# Mutations in a nanobody designed against a Methylomonas STAS/SEC14 protein

The target was a STAS/SEC14 domain-containing protein from Methylomonas.

Target sequence: MERFRLSFCNAIKLDDDLAEFVVDEGVEFNLARVEEYHAWIVAHLQSPYLLLVHKVNAYHYDFASQTALGTLPGIKAAAFVVYSHISELTTQVMLSMPRDADWVYRIFNNRDDALIWLGTQRECHAQAVSLEGKF

Starting nanobody: EVQLVESGGGLVQPGGSLTLSCAASGSISNIQAMAWYRQAPGKKRELVAGILDGGIMGYMDSVKGRFTISRDNAKNSVYLQMNSLRAEDTAVYYCAARVRLRDRNRNYWGQGTLVTVSS

The two are predicted to dock like this:
């Protein structure tokens, strides 16, 4: 695994298609930071992308960035790891707003569970279709 | 499927007002939020205002105090009251809705309505 430093977060490349992001304490995500984040993904990962947003620190989104996040084409799945009820609620609010993106997500309270789930999303479509056919 | 139909766009002088309407139909029971986006020529589509199912509202900084989003649940409609219009508000305005099904989101978009603010 390889660690990268962006202006506002650490990005950790875990596999060719998989990265973890840890945003610094107190950051306000703005459109410039969204662009930096998406540019890093394009430059370092292979599509379709699997993203782990590890919310170790408290940070927030300005109005425009909350729906600009994740509009990058090629994202397959995102896992959000949260450690408080407030963080879970604010993540759910951010994810509830309409945006120009159509990937699946899940919220976790445990990093290892999030990584397991992301791994299943890489392989899941063929298996999910097979299970639907059995019924 | 959700269908969204916008109306209310047009030509207005600076300082004027318009009300945009967006009527939602189809499978509307699971809408989490509705929003207005706008897109000016040569620019990316940007979020203008949003309203969640619970009534929480948000606005981009440049329209705060001038624009008001509201929802009429009986008519399944969302509105954008635009006052004190400026030339920079000129754009195609899109209504959007977000539906959550388990751990995925589906977004539905209207066709857009043009607002032109010119002297």
């Amino acid at each position: 695994m390889e660690r990268f430093r962006l202006s506002f977060c650490n990005a950790i490349k875990l596999d060719d298609d998989l990265a973890e992001f840890v945003v610094d304490e107190g950051v306000e995500f703005n459109l410039a930071r969204v662009e930096e984040y998406h540019a890093w993904i394009v430059a370092h990962l292979q599509s379709p992308y699997l993203l782990l947003v590890h919310k170790v620190n408290a940070y927030h989104y300005d109005f425009a960035s909350q729906t600009a996040l994740g509009t990058l084409p090629g994202i397959k799945a995102a896992a959000f790891v949260v450690y408080s009820h407030i963080s879970e609620l604010t993540t759910q609010v951010m994810l509830s707003m309409p945006r120009d993106a159509d990937w699946v997500y899940r919220i976790f309270n445990n990093r290892d569970d999030a990584l397991i789930w992301l791994g299943t999303q890489r392989e899941c479509h063929a298996q999910a279709v097979s299970l639907e056919g059995k019924f | 499927e959700v269908q969204l139909v916008e109306s209310g766009g047009g030509l207005v002088q600076p300082g004027g007002s318009l009300t945009l309407s967006c009527a939602a139909s189809g499978s509307i029971s699971n809408i989490q939020a509705m929003a207005w986006y706008r897109q000016a020529p040569g620019k990316k589509r940007e979020l203008v205002a949003g309203i969640l199912d619970g009534g929480i509202m948000g606005y981009m900084d440049s329209v705060k105090g001038r624009f008001t989003i509201s929802r009429d649940n009986a008519k399944n409609s969302v509105y954008l009251q635009m006052n004190s219009l400026r030339a920079e508000d000129t754009a195609v305005y899109y209504c959007a809705a977000r539906v959550r099904l388990r751990d995925r989101n589906r977004n539905y978009w209207g066709q857009g309505t043009l607002v032109t603010v010119s002297s």

All structures, and all judgments of whether a mutation raised or lowered binding, were computed rather than measured.

## G58Y

The predicted outcome for G58Y, with the starting design as the template, was a large loss. Binder Gly58, in CDR2, had only grazed target Phe63, and the mutant could not be placed reliably on the target. A rigid tyrosine ring may have been too bulky for this space. The template stayed unchanged.

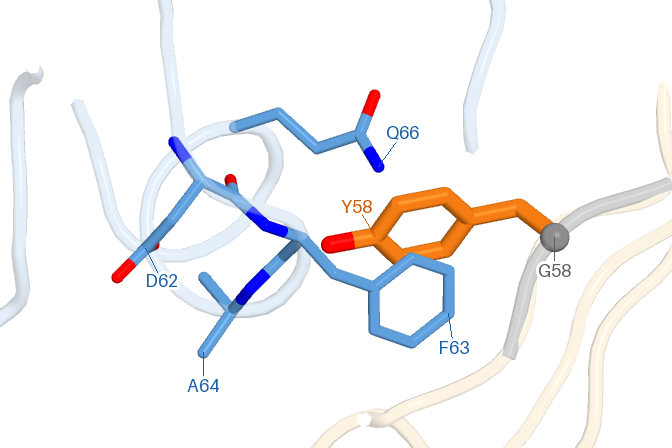
G58Y is overlaid on the template's pose, with the old residue gray, the new side chain orange, and target Asp62, Phe63, Ala64 and Gln66 blue. Throughout, dashed lines are the polar contacts of just the one model drawn; a bond that most other predictions lack is treated as absent in the text.

## Q32I

Q32I left the nanobody a stronger predicted binder and became the template. In CDR1, isoleucine rested against target Ser96 as glutamine had, while binder Arg98 lost a hydrogen bond to the target's Leu95 backbone. These contacts did not explain the gain, although a nonpolar side chain may have been cheaper to bury than an amide.

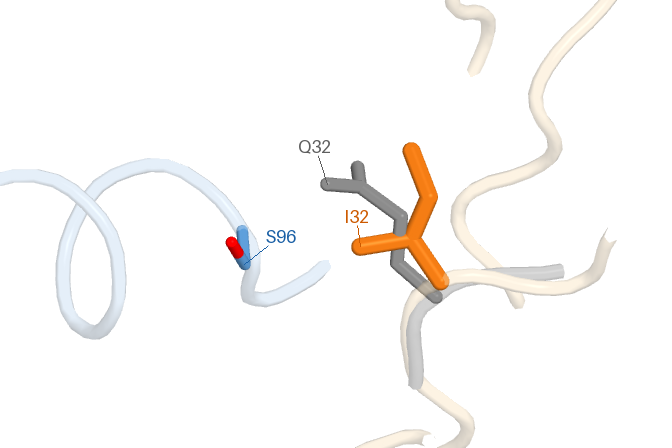
Q32I is shown beside target Ser96.

## N105H

All told, the N105H mutant was predicted to bind more weakly and was set aside. In CDR3, histidine turned asparagine's marginal contact with target Tyr105 into packing and a hydrogen bond. Binder Arg98 regained contacts with target Leu95 and Met97 but also approached target Arg99. Repulsion between the arginines may have outweighed the additions.

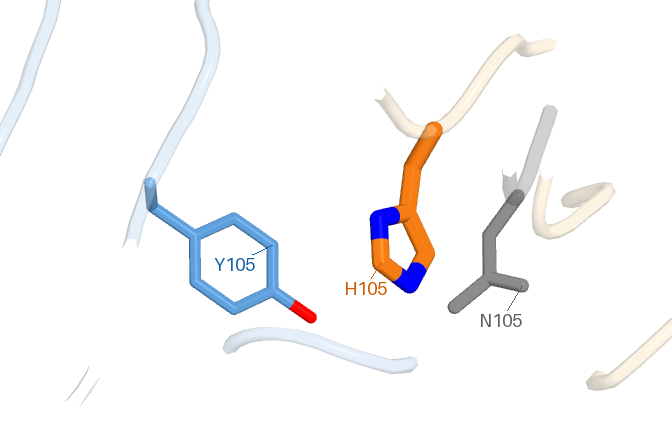
N105H is shown beside target Tyr105.

## Y59L

With Y59L applied, binding was expected to strengthen, and the mutation was carried forward. Both residues merely brushed target Phe63, so the benefit was probably indirect. Binder Leu47 gained contact with target Gln66, and binder Leu52 with target Ser96, although binder Arg104 lost its salt bridge to target Asp102.

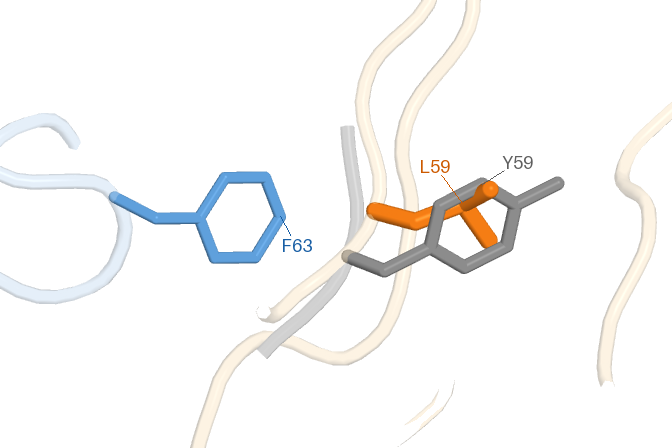
Y59L is shown near target Phe63.

## R98Q

Relative to the template, the computed outcome for R98Q was a gain. Glutamine preserved this CDR3 position's packing against target Ser96 and Pro98, and added hydrogen bonds to target Tyr105 and the backbone of target Leu95 and Ser96. A neutral amide plausibly suited a polar site so close to the target's positively charged Arg99.

Elsewhere, binder Ile56, Asn105 and Asn107 gained contacts with target Val93, Tyr105 and Arg99, respectively, while binder Ala33 lost its packing with target Met97. This mutant became the template.

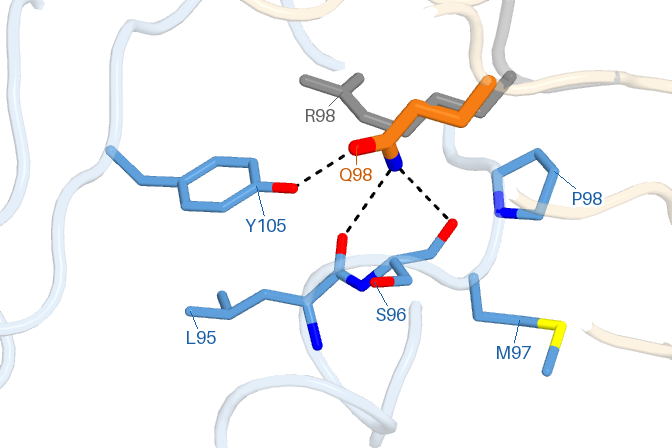
R98Q is shown with target Leu95, Ser96, Met97, Pro98 and Tyr105.

## L59Y and Q98G

L59Y with Q98G left the nanobody a much weaker predicted binder, and neither was kept. The restored tyrosine still only skimmed target Phe63, while glycine gave up the glutamine's hydrogen bonds and most of its packing. Binder Leu52 also lost contact with target Val93 and Ser96, and new contacts elsewhere with target Thr67 and Met97 apparently did not compensate. Removing the amide was a likely cost, but the pair also undid a favorable mutation.

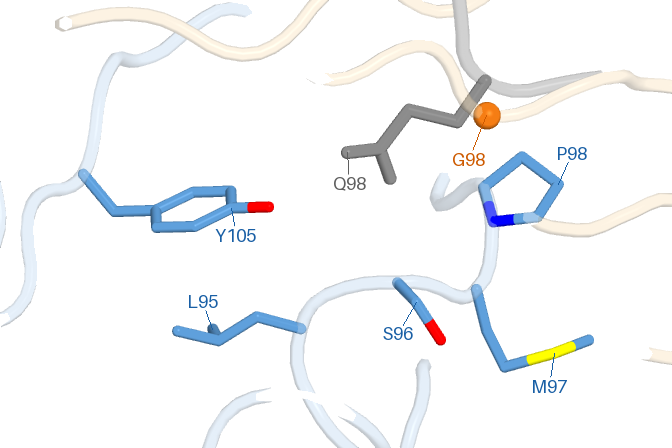
Q98G is shown with target Leu95, Ser96, Met97, Pro98 and Tyr105.

## A35V

The A35V mutant was modelled as binding far more weakly and was dropped. Binder Ala35, in CDR1, had sat against Pro98 in a target loop. With valine, no dependable complex emerged, suggesting that the proline ring left little room for a branched side chain.

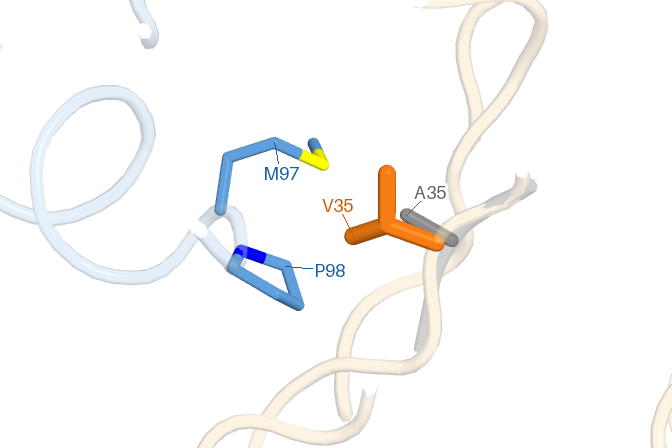
A35V is overlaid on the template's pose beside target Met97 and Pro98.

## A33V

When A33V was applied, binding was expected to weaken sharply, so the template stood. Binder Ala33 had nestled against target Ser96 and Pro98, whereas the mutant's placement was uncertain. Valine's extra methyl groups may have crowded this close approach by CDR1.

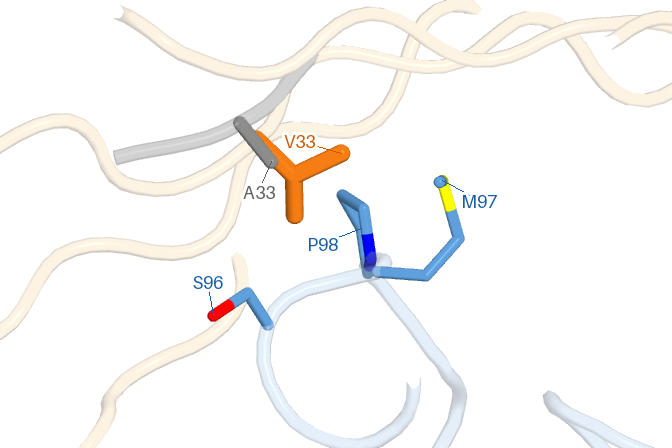
A33V is overlaid on the template's pose beside target Ser96, Met97 and Pro98.

## A33K

The predicted result of A33K was a large loss, and alanine was retained. No trustworthy arrangement replaced its contacts with target Ser96 and Pro98. Lysine's charge might have been unwelcome near target Arg99, but neutral valine had also fared badly, making size the simpler explanation.

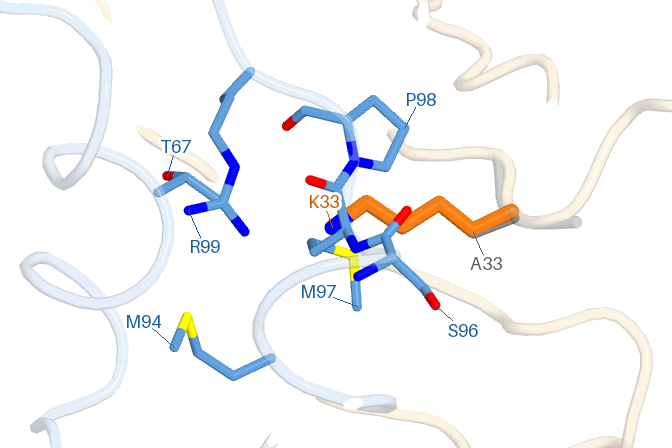
A33K is overlaid on the template's pose among target Thr67, Met94, Ser96, Met97, Pro98 and Arg99.

## I51L

I51L made the nanobody a far weaker predicted binder and was discarded. Binder Ile51 had scarcely reached target Met97, yet the mutant had no well-defined binding mode. The contacts did not account for this, though moving the side chain's branch point may have disturbed the shape of CDR2.

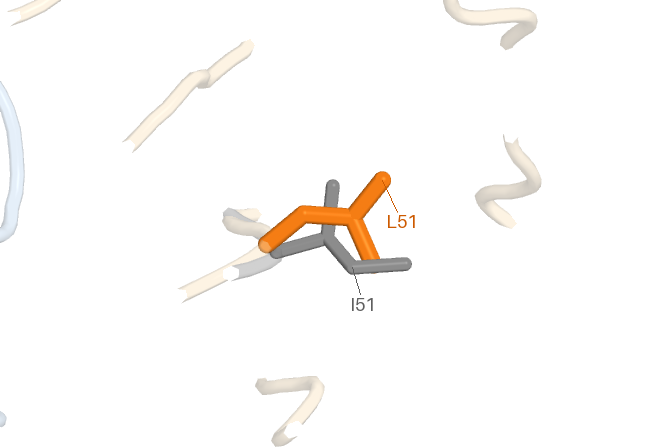
I51L is overlaid on the template's pose, with no target residue near enough to draw.

## R104V

Overall, the R104V mutant was computed to bind more weakly and was not adopted. Binder Arg104 had formed a salt bridge with target Asp102, hydrogen-bonded to the target's Trp103 backbone and lain against target Val104. The short, uncharged valine kept only a trace of the last contact, which probably explained the loss.

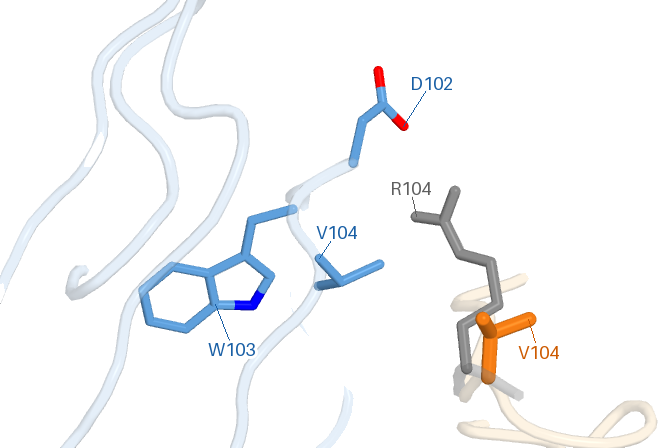
R104V is shown with target Asp102, Trp103 and Val104.

## A35Y

With A35Y in place, binding was expected to fall steeply, and the template was kept. Alanine's fit against target Pro98 gave way to an unresolved placement. Together with A35V, this suggested a space suited to little more than a methyl group.

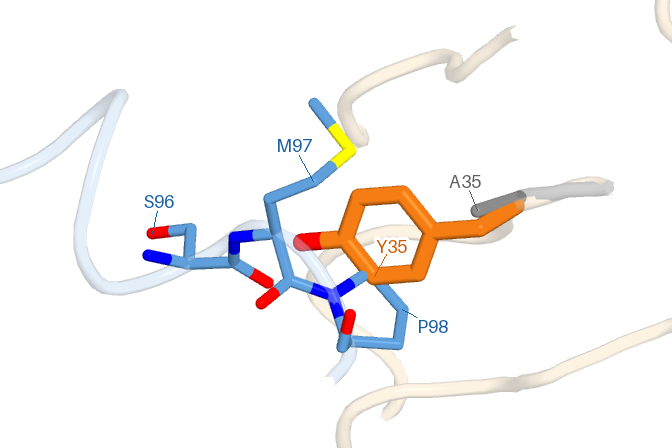
A35Y is overlaid on the template's pose beside target Ser96, Met97 and Pro98.

## G50P and I56F

The computed outcome for G50P with I56F was a large loss, and both were dropped. In CDR2, Gly50 had lightly touched target Met97 and Ile56 had leaned on target Val93, but the mutant gave no credible complex. Proline could have strained the backbone, or phenylalanine crowded the target helix. Their effects could not be separated.

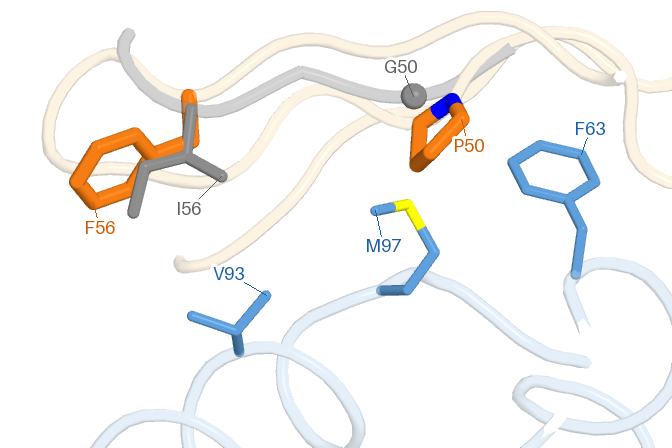
G50P and I56F are overlaid on the template's pose with target Phe63, Val93 and Met97.

## A35V and G58A

A35V with G58A left a much weaker predicted binder, which was rejected. Binder Ala35 had contacted target Pro98, and binder Gly58 had bordered target Phe63, but the new residues' contacts could not be established. A35V alone had produced a large loss, so the pair said little about alanine at position 58.

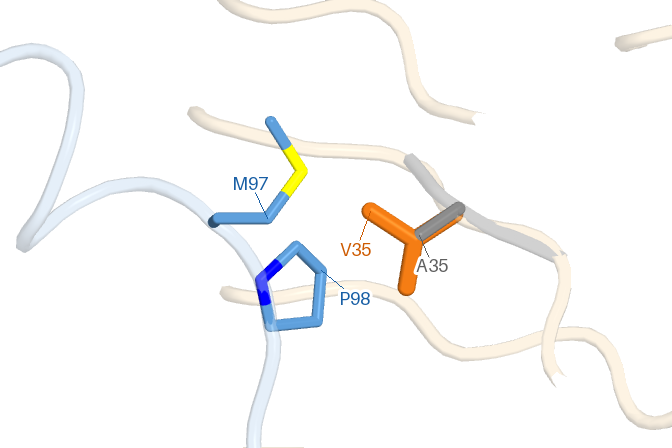
A35V is overlaid on the template's pose near target Met97 and Pro98.

## I32L and R104Y

The mutant carrying I32L and R104Y was predicted to bind far more weakly and was not retained. Binder Ile32 had met target Ser96, and binder Arg104 had engaged target Asp102, Trp103 and Val104. The mutant's orientation was unreliable. Tyrosine could not have preserved the salt bridge, but leucine's different shape may also have mattered.

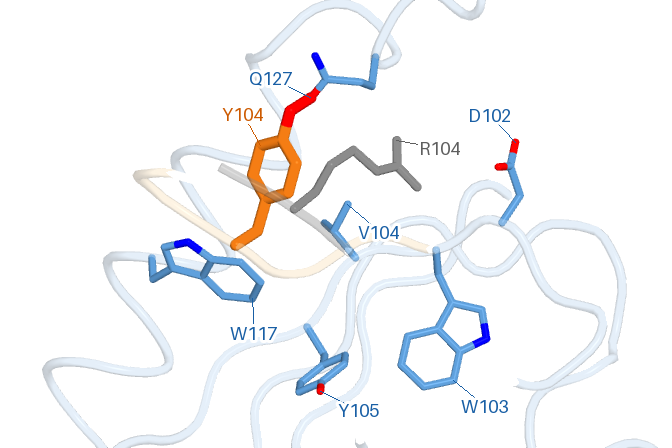
R104Y is shown with target Asp102, Trp103, Val104, Tyr105, Trp117 and Gln127.

## G58L and N105H

When G58L and N105H were applied together, binding was expected to strengthen, and both entered the template. Where glycine had hardly reached target Phe63, leucine contacted target Phe63, Val93 and Met97. Histidine kept asparagine's interactions with target Tyr105 and added a backbone-to-backbone hydrogen bond with target Trp103. Binder Asp103 gained a similar bond with target Tyr105 and contact with target Arg106, while binder Leu52 met target Met97.

Leucine plausibly filled a hydrophobic space that could not accommodate tyrosine. N105H alone had been unfavorable, but that was before Y59L and R98Q, so neither mutation could take sole credit.

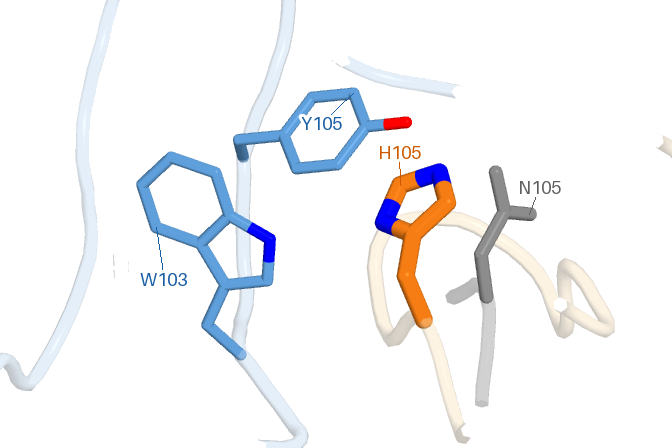
N105H is shown with target Trp103 and Tyr105.

## Q32I, G58L, Y59L, R98Q and N105H combined

The best design carried these five mutations. Its interface was modelled with confidence, and its predicted binding was far better than that of the starting nanobody.

Final sequence: EVQLVESGGGLVQPGGSLTLSCAASGSISNIIAMAWYRQAPGKKRELVAGILDGGIMLLMDSVKGRFTISRDNAKNSVYLQMNSLRAEDTAVYYCAAQVRLRDRHRNYWGQGTLVTVSS

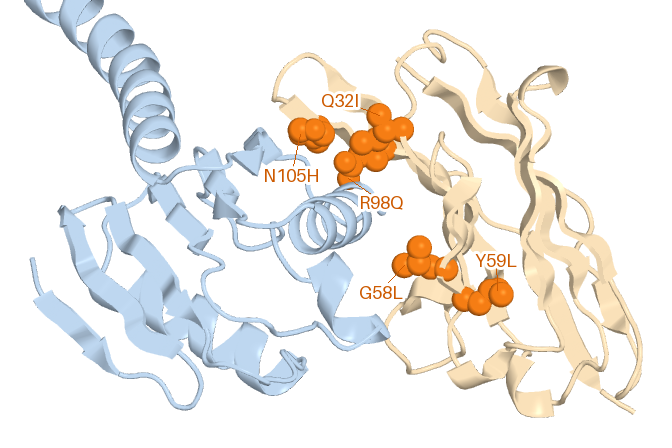
The whole final complex shows the target in pale blue, the binder in pale orange, and the side chains changed from the start as orange spheres.

## What the predictions favored

Against the target's Phe63, Val93 and Met97, the predictions favored a nonpolar, nonaromatic surface, supplied by binder Leu47, Leu52, Ile56, Leu58 and Met60. Beside target Ser96 and Pro98, they favored isoleucine at binder position 32, small alanines at 33 and 35, and a neutral, hydrogen-bonding glutamine at 98. Leucine was preferred to tyrosine at binder position 59, probably indirectly.

The target's loop and strand from Arg99 to Arg106 were met largely by polar residues. Binder Asp103 and His105 paired with the strand's backbone, Asp103 also formed a salt bridge with target Arg106, and binder Asn107 hydrogen-bonded to the loop. Arginine was preferred at binder position 104, although its salt bridge was absent from the final model. The binder's framework residues Tyr37, Arg45 and Trp109 contributed hydrogen bonds, a salt bridge and packing, respectively, but were never varied.

The predictions argued against enlarging binder Ala33 or Ala35, placing tyrosine at 58, keeping a positive charge at 98, or exchanging Ile51 even for leucine.